The target is a HIT domain-containing protein from a Chloroflexota bacterium.

Target sequence: MCAEGRPERVGRNERIFTGETLDAYLVREDVGQRGYTHAIWRGRHVADPTELSDDEAAAYFREVLRVGRALERHYRPAKLNLEMLGNTVPHLHTHLVPRYVDDESPGVPAAFMSARTKGPLLPADEFEHEVRTLRELLAR

Starting nanobody, numbered sequentially along the chain: QVQLVESGGGLVRTGGSLRLSCAASGSISGSIPMKWYRQAPGLQREWIATIYRGAAPSYASSVEGRFTGSRENEETVYLYLNNLEPEDTAVYYCEVRDYRRGVVYWGQGTQVTVSS

Structure prediction before any mutation:
């Protein structure tokens, strides 16, 4: 399992959930949307969600929603955006982007997505705290 | 565009308590958390707490259980320091990030000194 390329960390992002169909990674870069998370499909290579069987799609989306509910419980966003883009990285993944009532442009997608805005990293202790909290919520 | 003012520091004995406050002036989005840092002499600035609106605060392991943060309103947060130890001696800062301008605002800090 570990030897098969399901890393605990992707870049600076730490895994908060190891599912049957996906791994979820909390993003460490502070892009202004706290709780920003990547859910990465695991298994055979799949670029787009339309390549999944019905059973695979149902299992994948169920786990995406499980991660999403943990984010909602902890961060209490006004809305959770789920985005499957794939224009740059051709492997199936879902962006879970919490949105808040006083976001700068609440009626449109978060600006950091299109501009590829890089923020400073969260402090190590802060990031570790957030990872631990979400792992605990996802273990329930 | 944002000015931050910390207050409430002082000299206390080991085991004592203090309440720090951070007041912001200017427009602050409530979705942007207000953070507490501290810097002891000769050390790097250390994150200690993040205060959200509507969610439980996050704490560094070094202060968890002893420090409690709260948000009174959009412009003001508190940090309650309990069971203080000499190692807590530092200048305490609050911080807010303006993502639109890419700027981080810091206050001037408030000194906390814990004596034996």
């Amino acid at each position: 399992m570990c030897a098969e390329g399901r890393p605990e960390r992707v870049g600076r992002n730490e895994r908060i959930f190891t599912g049957e169909t996906l791994d979820a990674y909390l993003v460490r870069e502070d892009v202004g949307q706290r709780g920003y998370t990547h859910a990465i499909w695991r298994g055979r290579h799949v670029a787009d969600p339309t390549e999944l069987s019905d059973d695979e799609a149902a299992a994948y989306f169920r786990e995406v929603l499980r991660v999403g509910r943990a984010l909602e419980r902890h961060y209490r966003p006004a809305k959770l955006n789920l985005e499957m883009l794939g224009n740059t990285v051709p492997h199936l993944h879902t962006h879970l982007v919490p949105r808040y009532v006083d976001d700068e442009s609440p009626g449109v997608p978060a600006a950091f997505m299109s501009a590829r805005t890089k923020g400073p990293l969260l402090p190590a202790d802060e990031f570790e705290h957030e990872v631990r909290t979400l792992r605990e919520l996802l273990a329930r | 565009q944002v000015q931050l003012v910390e207050s409430g520091g002082g000299l206390v004995r080991t085991g004592g308590s203090l309440r720090l406050s951070c007041a912001a002036s200017g427009s602050i989005s409530g979705s942007i958390p207000m953070k507490w840092y501290r810097q002891a002499p000769g050390l790097q600035r250390e994150w200690i707490a993040t205060i959200y609106r509507g969610a439980a605060p996050s704490y560094a392991s070094s202060v968890e259980g002893r420090f409690t943060g709260s948000r009174e309103n959009e412009e003001t947060v508190y940090l309650y320091l309990n069971n203080l130890e000499p190692e807590d001696t530092a200048v305490y800062y609050c911080e807010v990030r303006d993502y639109r301008r890419g700027v981080v605002y810091w206050g001037q800090g408030t000194q906390v000194t814990v004596s034996s």

All structures and outcomes here were predicted by computation at the binding interface, not measured.

## Mutant 1

The combination p.Ile32Thr + p.Pro33Glu + p.Ala55Gly was expected to enhance affinity and became the running best. In CDR1, Pro33 had only grazed target Arg34, whereas Glu33 lay against it and formed a salt bridge, despite the nearby negative charge of target Asp30. In CDR2, Gly55 gained a backbone-to-backbone hydrogen bond with target Tyr75, perhaps because losing the methyl group allowed a closer approach. Thr32 merely brushed target Asp102. No mutation could be credited alone.

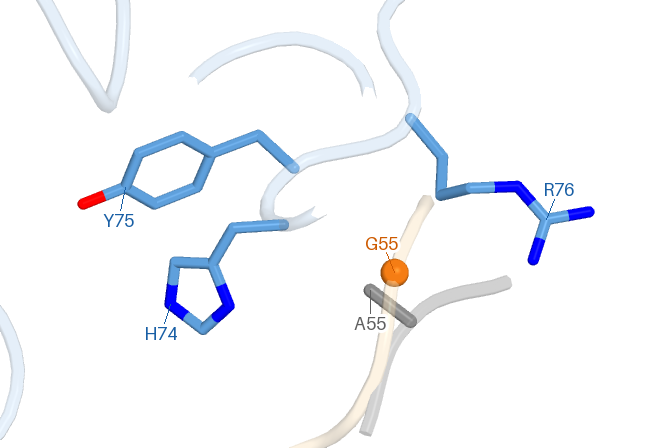
Binder p.Ala55Gly beside target His74, Tyr75 and Arg76, with the old side chain gray, the new one orange and target residues blue. Each close-up shows one of several predicted models, with close polar atoms joined by dashes; the text goes by what most predictions agree on, which may be fewer bonds.

## Mutant 2

With p.Gly55Ala + p.Arg100Lys, predicted affinity fell below that of the running best. Lys100 preserved arginine's packing and salt bridge with target Glu104, but restoring Ala55 removed the backbone hydrogen bond to target Tyr75. That loss was the likelier cause.

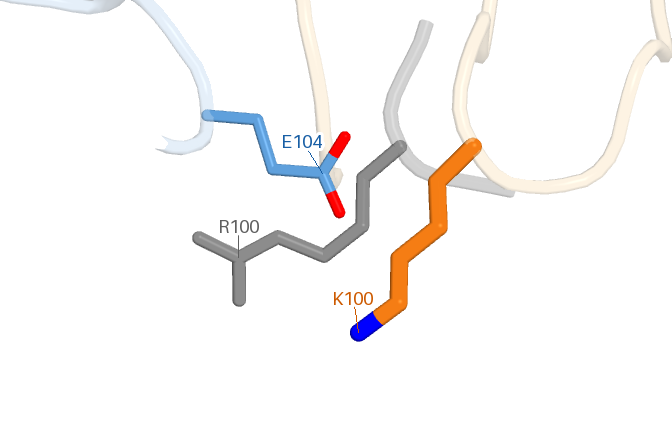
Binder p.Arg100Lys beside target Glu104.

## Mutant 3

The pair p.Thr32Tyr + p.Gly54Pro was expected to reduce affinity. Tyr32, like threonine, scarcely reached target Asp102. Pro54 rested against target Arg76 and Tyr100, where glycine had made little contact, so the contacts did not explain the decline. Proline may have restricted the CDR2 backbone unfavorably.

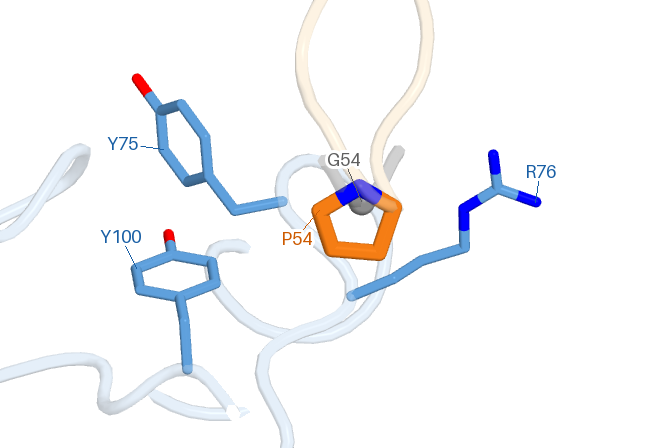
Binder p.Gly54Pro near target Tyr75, Arg76 and Tyr100.

## Mutant 4

A large reduction in affinity was predicted for p.Ser31Tyr + p.Arg53Lys + p.Gly55Glu. The mutant could not be placed reliably, leaving its contacts unknown. In the running best, Arg53 formed a salt bridge with target Asp102, while Ser31 contributed little. Lysine's shorter reach, or glutamate crowding the backbone of target Tyr75, may have mattered.

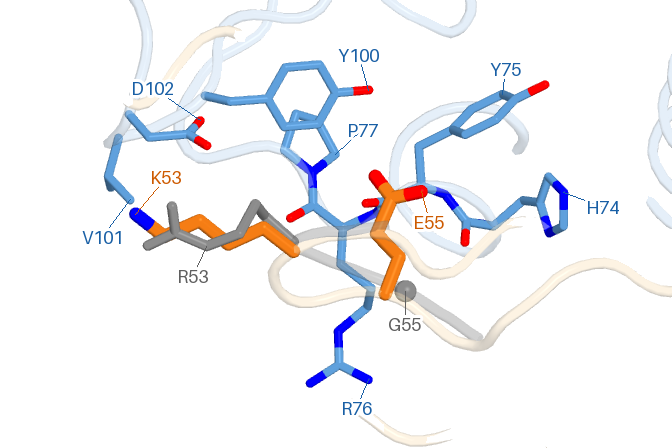
Binder p.Arg53Lys + p.Gly55Glu, overlaid on the earlier pose, near target Tyr75, Arg76 and Asp102.

## Mutant 5

Introducing p.Ser58Tyr + p.Tyr59Phe was expected to reduce affinity sharply, and no trustworthy binding arrangement emerged. Ser58 had hydrogen-bonded to target Glu130, while Tyr59 only skimmed target His129. An aromatic ring at binder position 58 may have been too bulky for this helical surface.

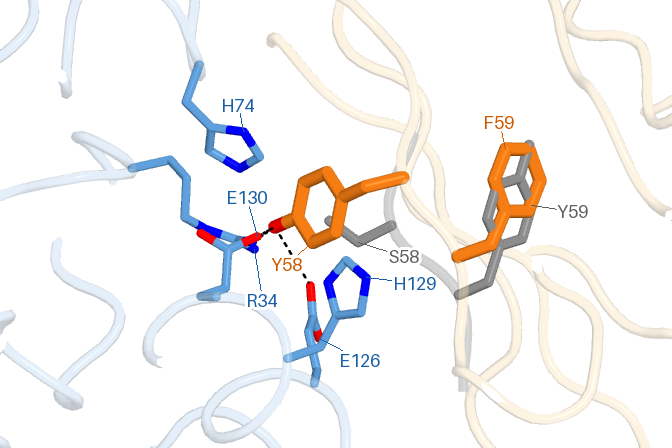
Binder p.Ser58Tyr + p.Tyr59Phe near target Glu126, His129 and Glu130.

## Mutant 6

For p.Tyr52Arg + p.Gly55Ser + p.Ser58Glu, expected affinity was far lower and the binding geometry uncertain. Tyr52 had nestled against target Arg34 and Tyr75 and, like Ser58, hydrogen-bonded to target Glu130. Charge repulsion was plausible, since the old pose would put Arg52 near target Arg34 and Glu58 near target Glu130.

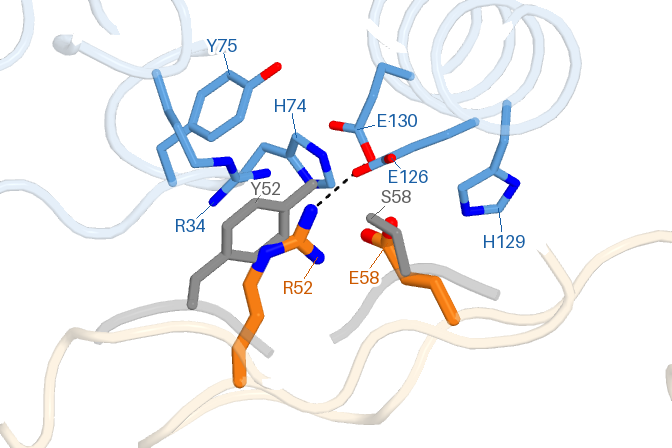
Binder p.Tyr52Arg + p.Ser58Glu near target Arg34, Tyr75 and Glu130.

## Mutant 7

The mutations p.Gly30Lys + p.Gly55Tyr were expected to reduce affinity greatly and yielded no dependable pose. Gly30 had hardly met target Asp102, but Gly55 had bonded to the backbone of target Tyr75, a close approach that a large ring could obstruct.

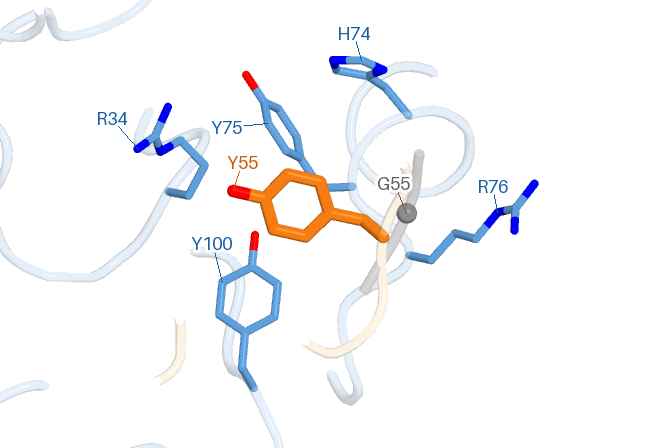
Binder p.Gly55Tyr near target His74, Tyr75, Arg76 and Tyr100.

## Mutant 8

Predicted affinity dropped steeply with p.Tyr52Met + p.Gly55Val + p.Tyr99Pro, and the new contacts could not be established. The mutations removed the rings and hydroxyls of Tyr52, which had hydrogen-bonded to target Glu130, and Tyr99, which had done so to target Asp30. Valine also added branching at the backbone contact with target Tyr75. Any of these could have contributed.

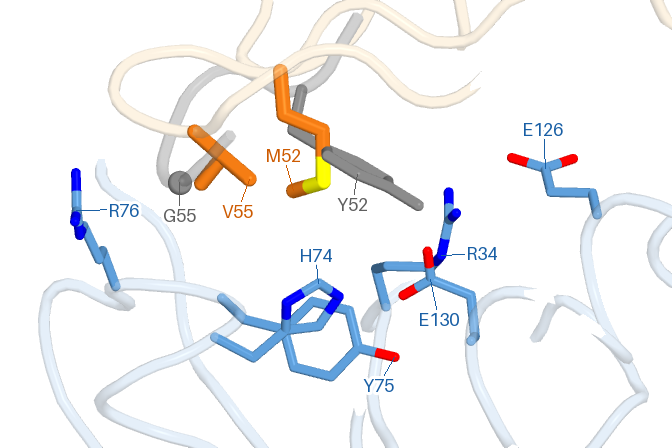
Binder p.Tyr52Met + p.Gly55Val near target Arg34, Tyr75 and Glu130.

## Mutant 9

Combining p.Arg53Lys + p.Arg97Leu was expected to reduce affinity severely, with the binder's placement left in doubt. Arg53 and Arg97 had formed salt bridges with target Asp102 and Asp30, respectively. Leucine abandoned the charge, while lysine kept it but lacked arginine's broad hydrogen-bonding group, so both acidic loops may have been held less well.

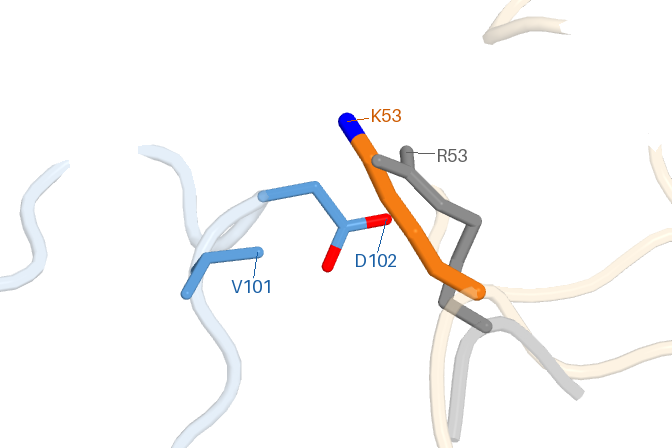
Binder p.Arg53Lys beside target Val101 and Asp102.

## Mutant 10

Much weaker binding was predicted for p.Ser31Ala + p.Tyr99Thr. Ala31 lost serine's faint contacts. Thr99 still lay along target Asp30, Val31 and Gly32, but lacked tyrosine's hydrogen bond to Asp30, and binder Arg97 lost its salt bridge to the same residue. Depriving that carboxylate of its partners probably accounted for much of the decline.

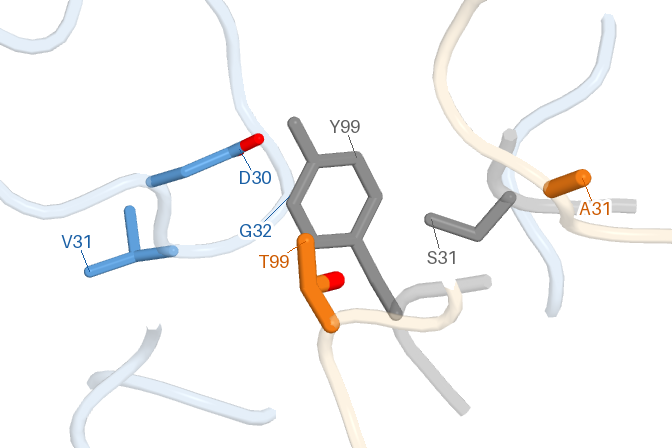
Binder p.Ser31Ala + p.Tyr99Thr near target Asp30, Val31 and Gly32, with the old binder overlaid on the new pose.

## Mutant 11

The pair p.Ser31Tyr + p.Glu33Pro was expected to reduce affinity substantially and gave no credible complex. Proline could not replace the salt bridge from Glu33 to target Arg34. Tyr31 may also have crowded the target's Asp102–Glu104 loop, which serine had only brushed.

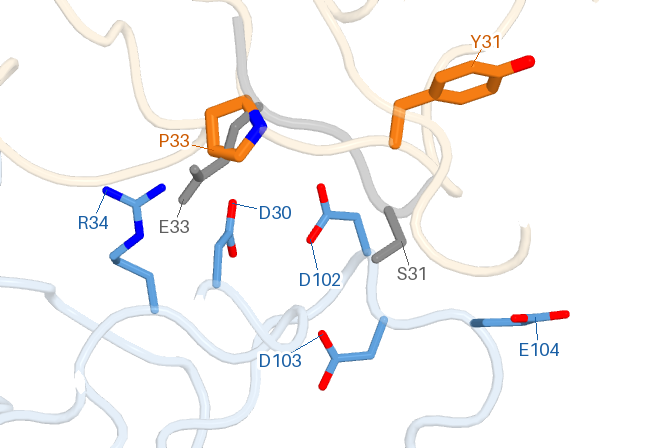
Binder p.Ser31Tyr + p.Glu33Pro, overlaid on the earlier pose, near target Asp30, Arg34 and Asp102.

## Mutant 12

With p.Thr50Asn + p.Gly55Pro, expected affinity fell far below the running best, and the pose was unresolved. Thr50 had hydrogen-bonded to target Glu126, a geometry asparagine might not reproduce. Proline, rigid and lacking an amide hydrogen, probably suited the backbone pairing with target Tyr75 poorly.

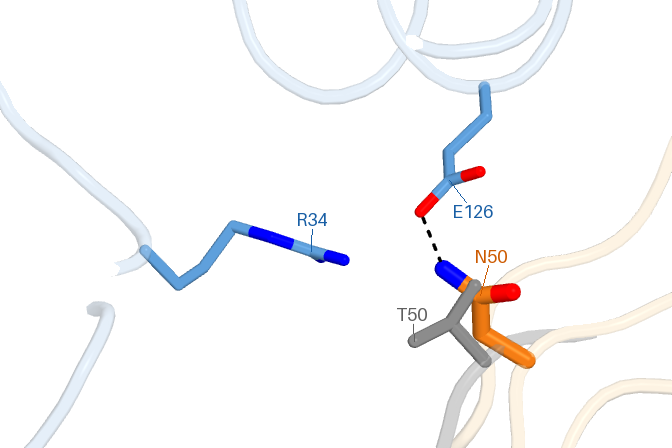
Binder p.Thr50Asn near target Arg34 and Glu126.

## Mutant 13

Introducing p.Ala56Pro + p.Arg97Tyr was expected to enhance affinity, and both mutations joined the running best. Tyr97 exchanged arginine's salt bridge with target Asp30 for packing across Asp30, Gly119 and Pro120, a loop surface that plausibly suited a flat ring. Pro56, like alanine, only grazed target His74 but may have stiffened CDR2; the two contributions were not separated.

Binder Tyr52 gained packing against target His74 and Glu130, and Ser58 switched its hydrogen bond from target Glu130 to His129. Binder Tyr99 lost its hold on target Asp30, suggesting that this contact was dispensable here.

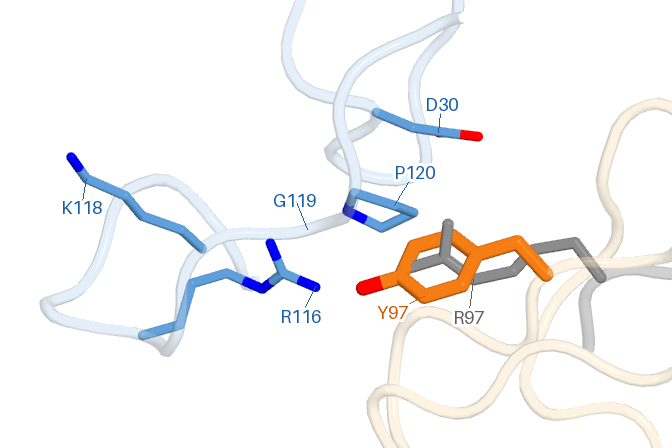
Binder p.Arg97Tyr near target Asp30, Gly119 and Pro120.

## Mutant 14

Against the new running best, p.Thr50Phe + p.Gly55Leu was expected to reduce affinity greatly. No reliable pose was found. Phenylalanine removed the hydroxyl available to target Glu126. Gly55 now only skimmed target His74, Tyr75 and Arg76, but there may still have been no room for leucine.

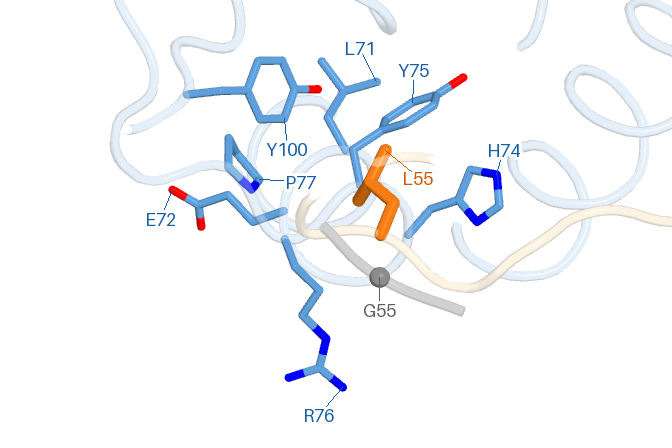
Binder p.Gly55Leu, overlaid on the earlier pose, near target His74, Tyr75 and Arg76.

## Mutant 15

The prediction for p.Ser31His + p.Arg53Phe was a large loss of affinity, with no convincing placement. Ser31 had been peripheral, but Arg53 had engaged the target through a hydrogen bond to the Gly32 backbone, packing against Tyr100 and Asp102, and a salt bridge with Asp103. Phenylalanine could supply neither polar interaction, making it the likelier cause.

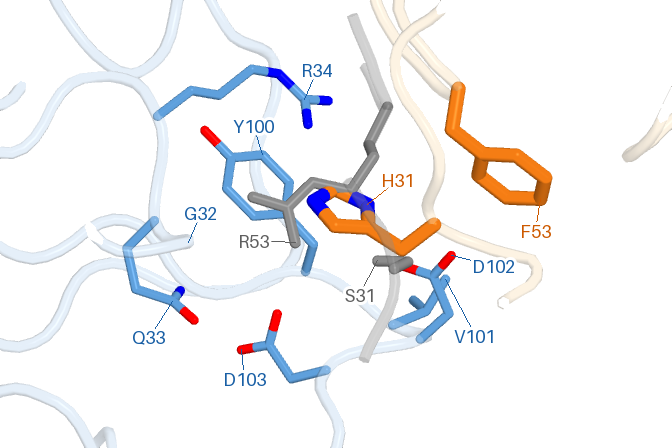
Binder p.Ser31His + p.Arg53Phe near target Gly32, Tyr100, Asp102 and Asp103.

## Mutant 16

Reduced affinity was expected from p.Gly54Gln + p.Tyr97Arg. Unlike glycine, Gln54 hydrogen-bonded to the backbones of target Arg76 and Val101 and leaned on target Tyr100. Binder Arg97 and Tyr99 regained their polar contacts with target Asp30. However, the Tyr97 ring was gone, and Tyr52 no longer packed against target His74. The lost packing may have outweighed the added polar contacts.

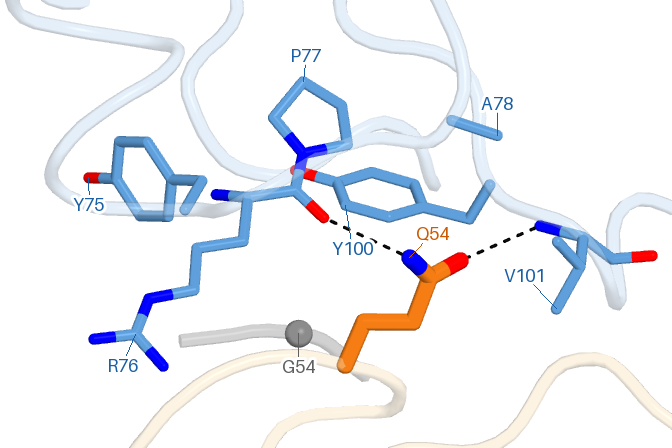
Binder p.Gly54Gln near target Arg76, Tyr100 and Val101.

## Mutant 17

The pair p.Ser58Gly + p.Val104Ile was expected to enhance affinity and was carried into the running best. Ile104 reached target Pro120, adding a nonpolar contact that the shorter valine had lacked. Gly58 gave up serine's hydrogen bond and packing with target His129, while binder Thr32 gained both with target Asp30. Removing the side chain may have let the binder settle differently, though neither mutation was tested alone.

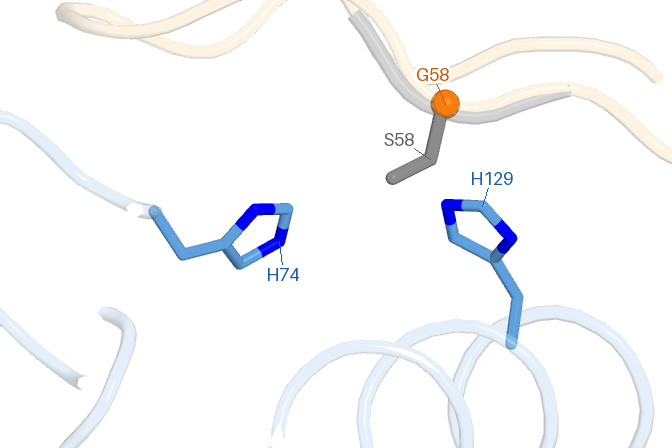
Binder p.Ser58Gly near target His74 and His129.

## Mutant 18

For p.Glu33Pro + p.Gly58Ala, predicted affinity was far lower. Pro33 lost the salt bridge and packing with target Arg34, and neighboring Thr32 disengaged from target Asp30 and Gly32. Ala58 met target His129, and binder Thr50 and Tyr52 gained contacts with target Glu126, but these apparently could not offset the CDR1 losses.

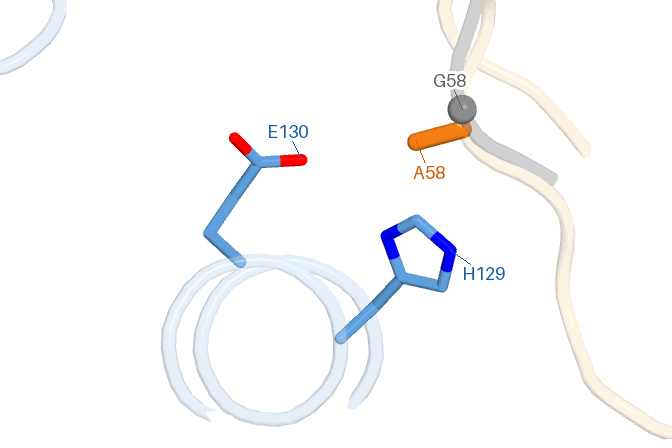
Binder p.Gly58Ala beside target His129 and Glu130.

## What the predictions favor

Mutant 17 was the overall best, carrying p.Ile32Thr + p.Pro33Glu + p.Ala55Gly + p.Ala56Pro + p.Ser58Gly + p.Arg97Tyr + p.Val104Ile. Together these were expected to enhance affinity greatly over the start, although confidence in the modelled interface was only moderate.

Final sequence: QVQLVESGGGLVRTGGSLRLSCAASGSISGSTEMKWYRQAPGLQREWIATIYRGGPPGYASSVEGRFTGSRENEETVYLYLNNLEPEDTAVYYCEVYDYRRGVIYWGQGTQVTVSS

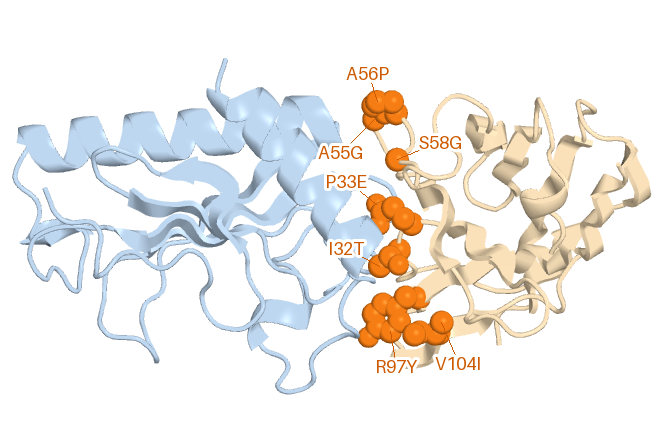
The final complex, with the target pale blue, the binder pale orange and side chains that differ from the start as orange spheres.

The predictions favored complementary charges: binder Glu33 against target Arg34, Arg53 against target Asp102 and Asp103, and Lys35 against target Glu126. Hydroxyl-bearing Thr32, Thr50 and Tyr52 hydrogen-bonded to target Asp30, Glu126 and Glu130, respectively. Aromatic and nonpolar side chains covered the target's loops, with Tyr97 and Ile104 on target Pro120, Tyr99 on target Gly32, and framework Tyr37 and Trp47 on target Pro123. Binder Lys35, Tyr37 and Trp47 were never varied.

In CDR2, the predictions favored glycine at positions 54, 55 and 58, alongside Pro56. They argued against adding bulk at those glycines, restoring Pro33, or replacing Thr50, Tyr52, Tyr99 or Arg53, the last even with lysine. Because every mutant combined mutations, these preferences remain inferences.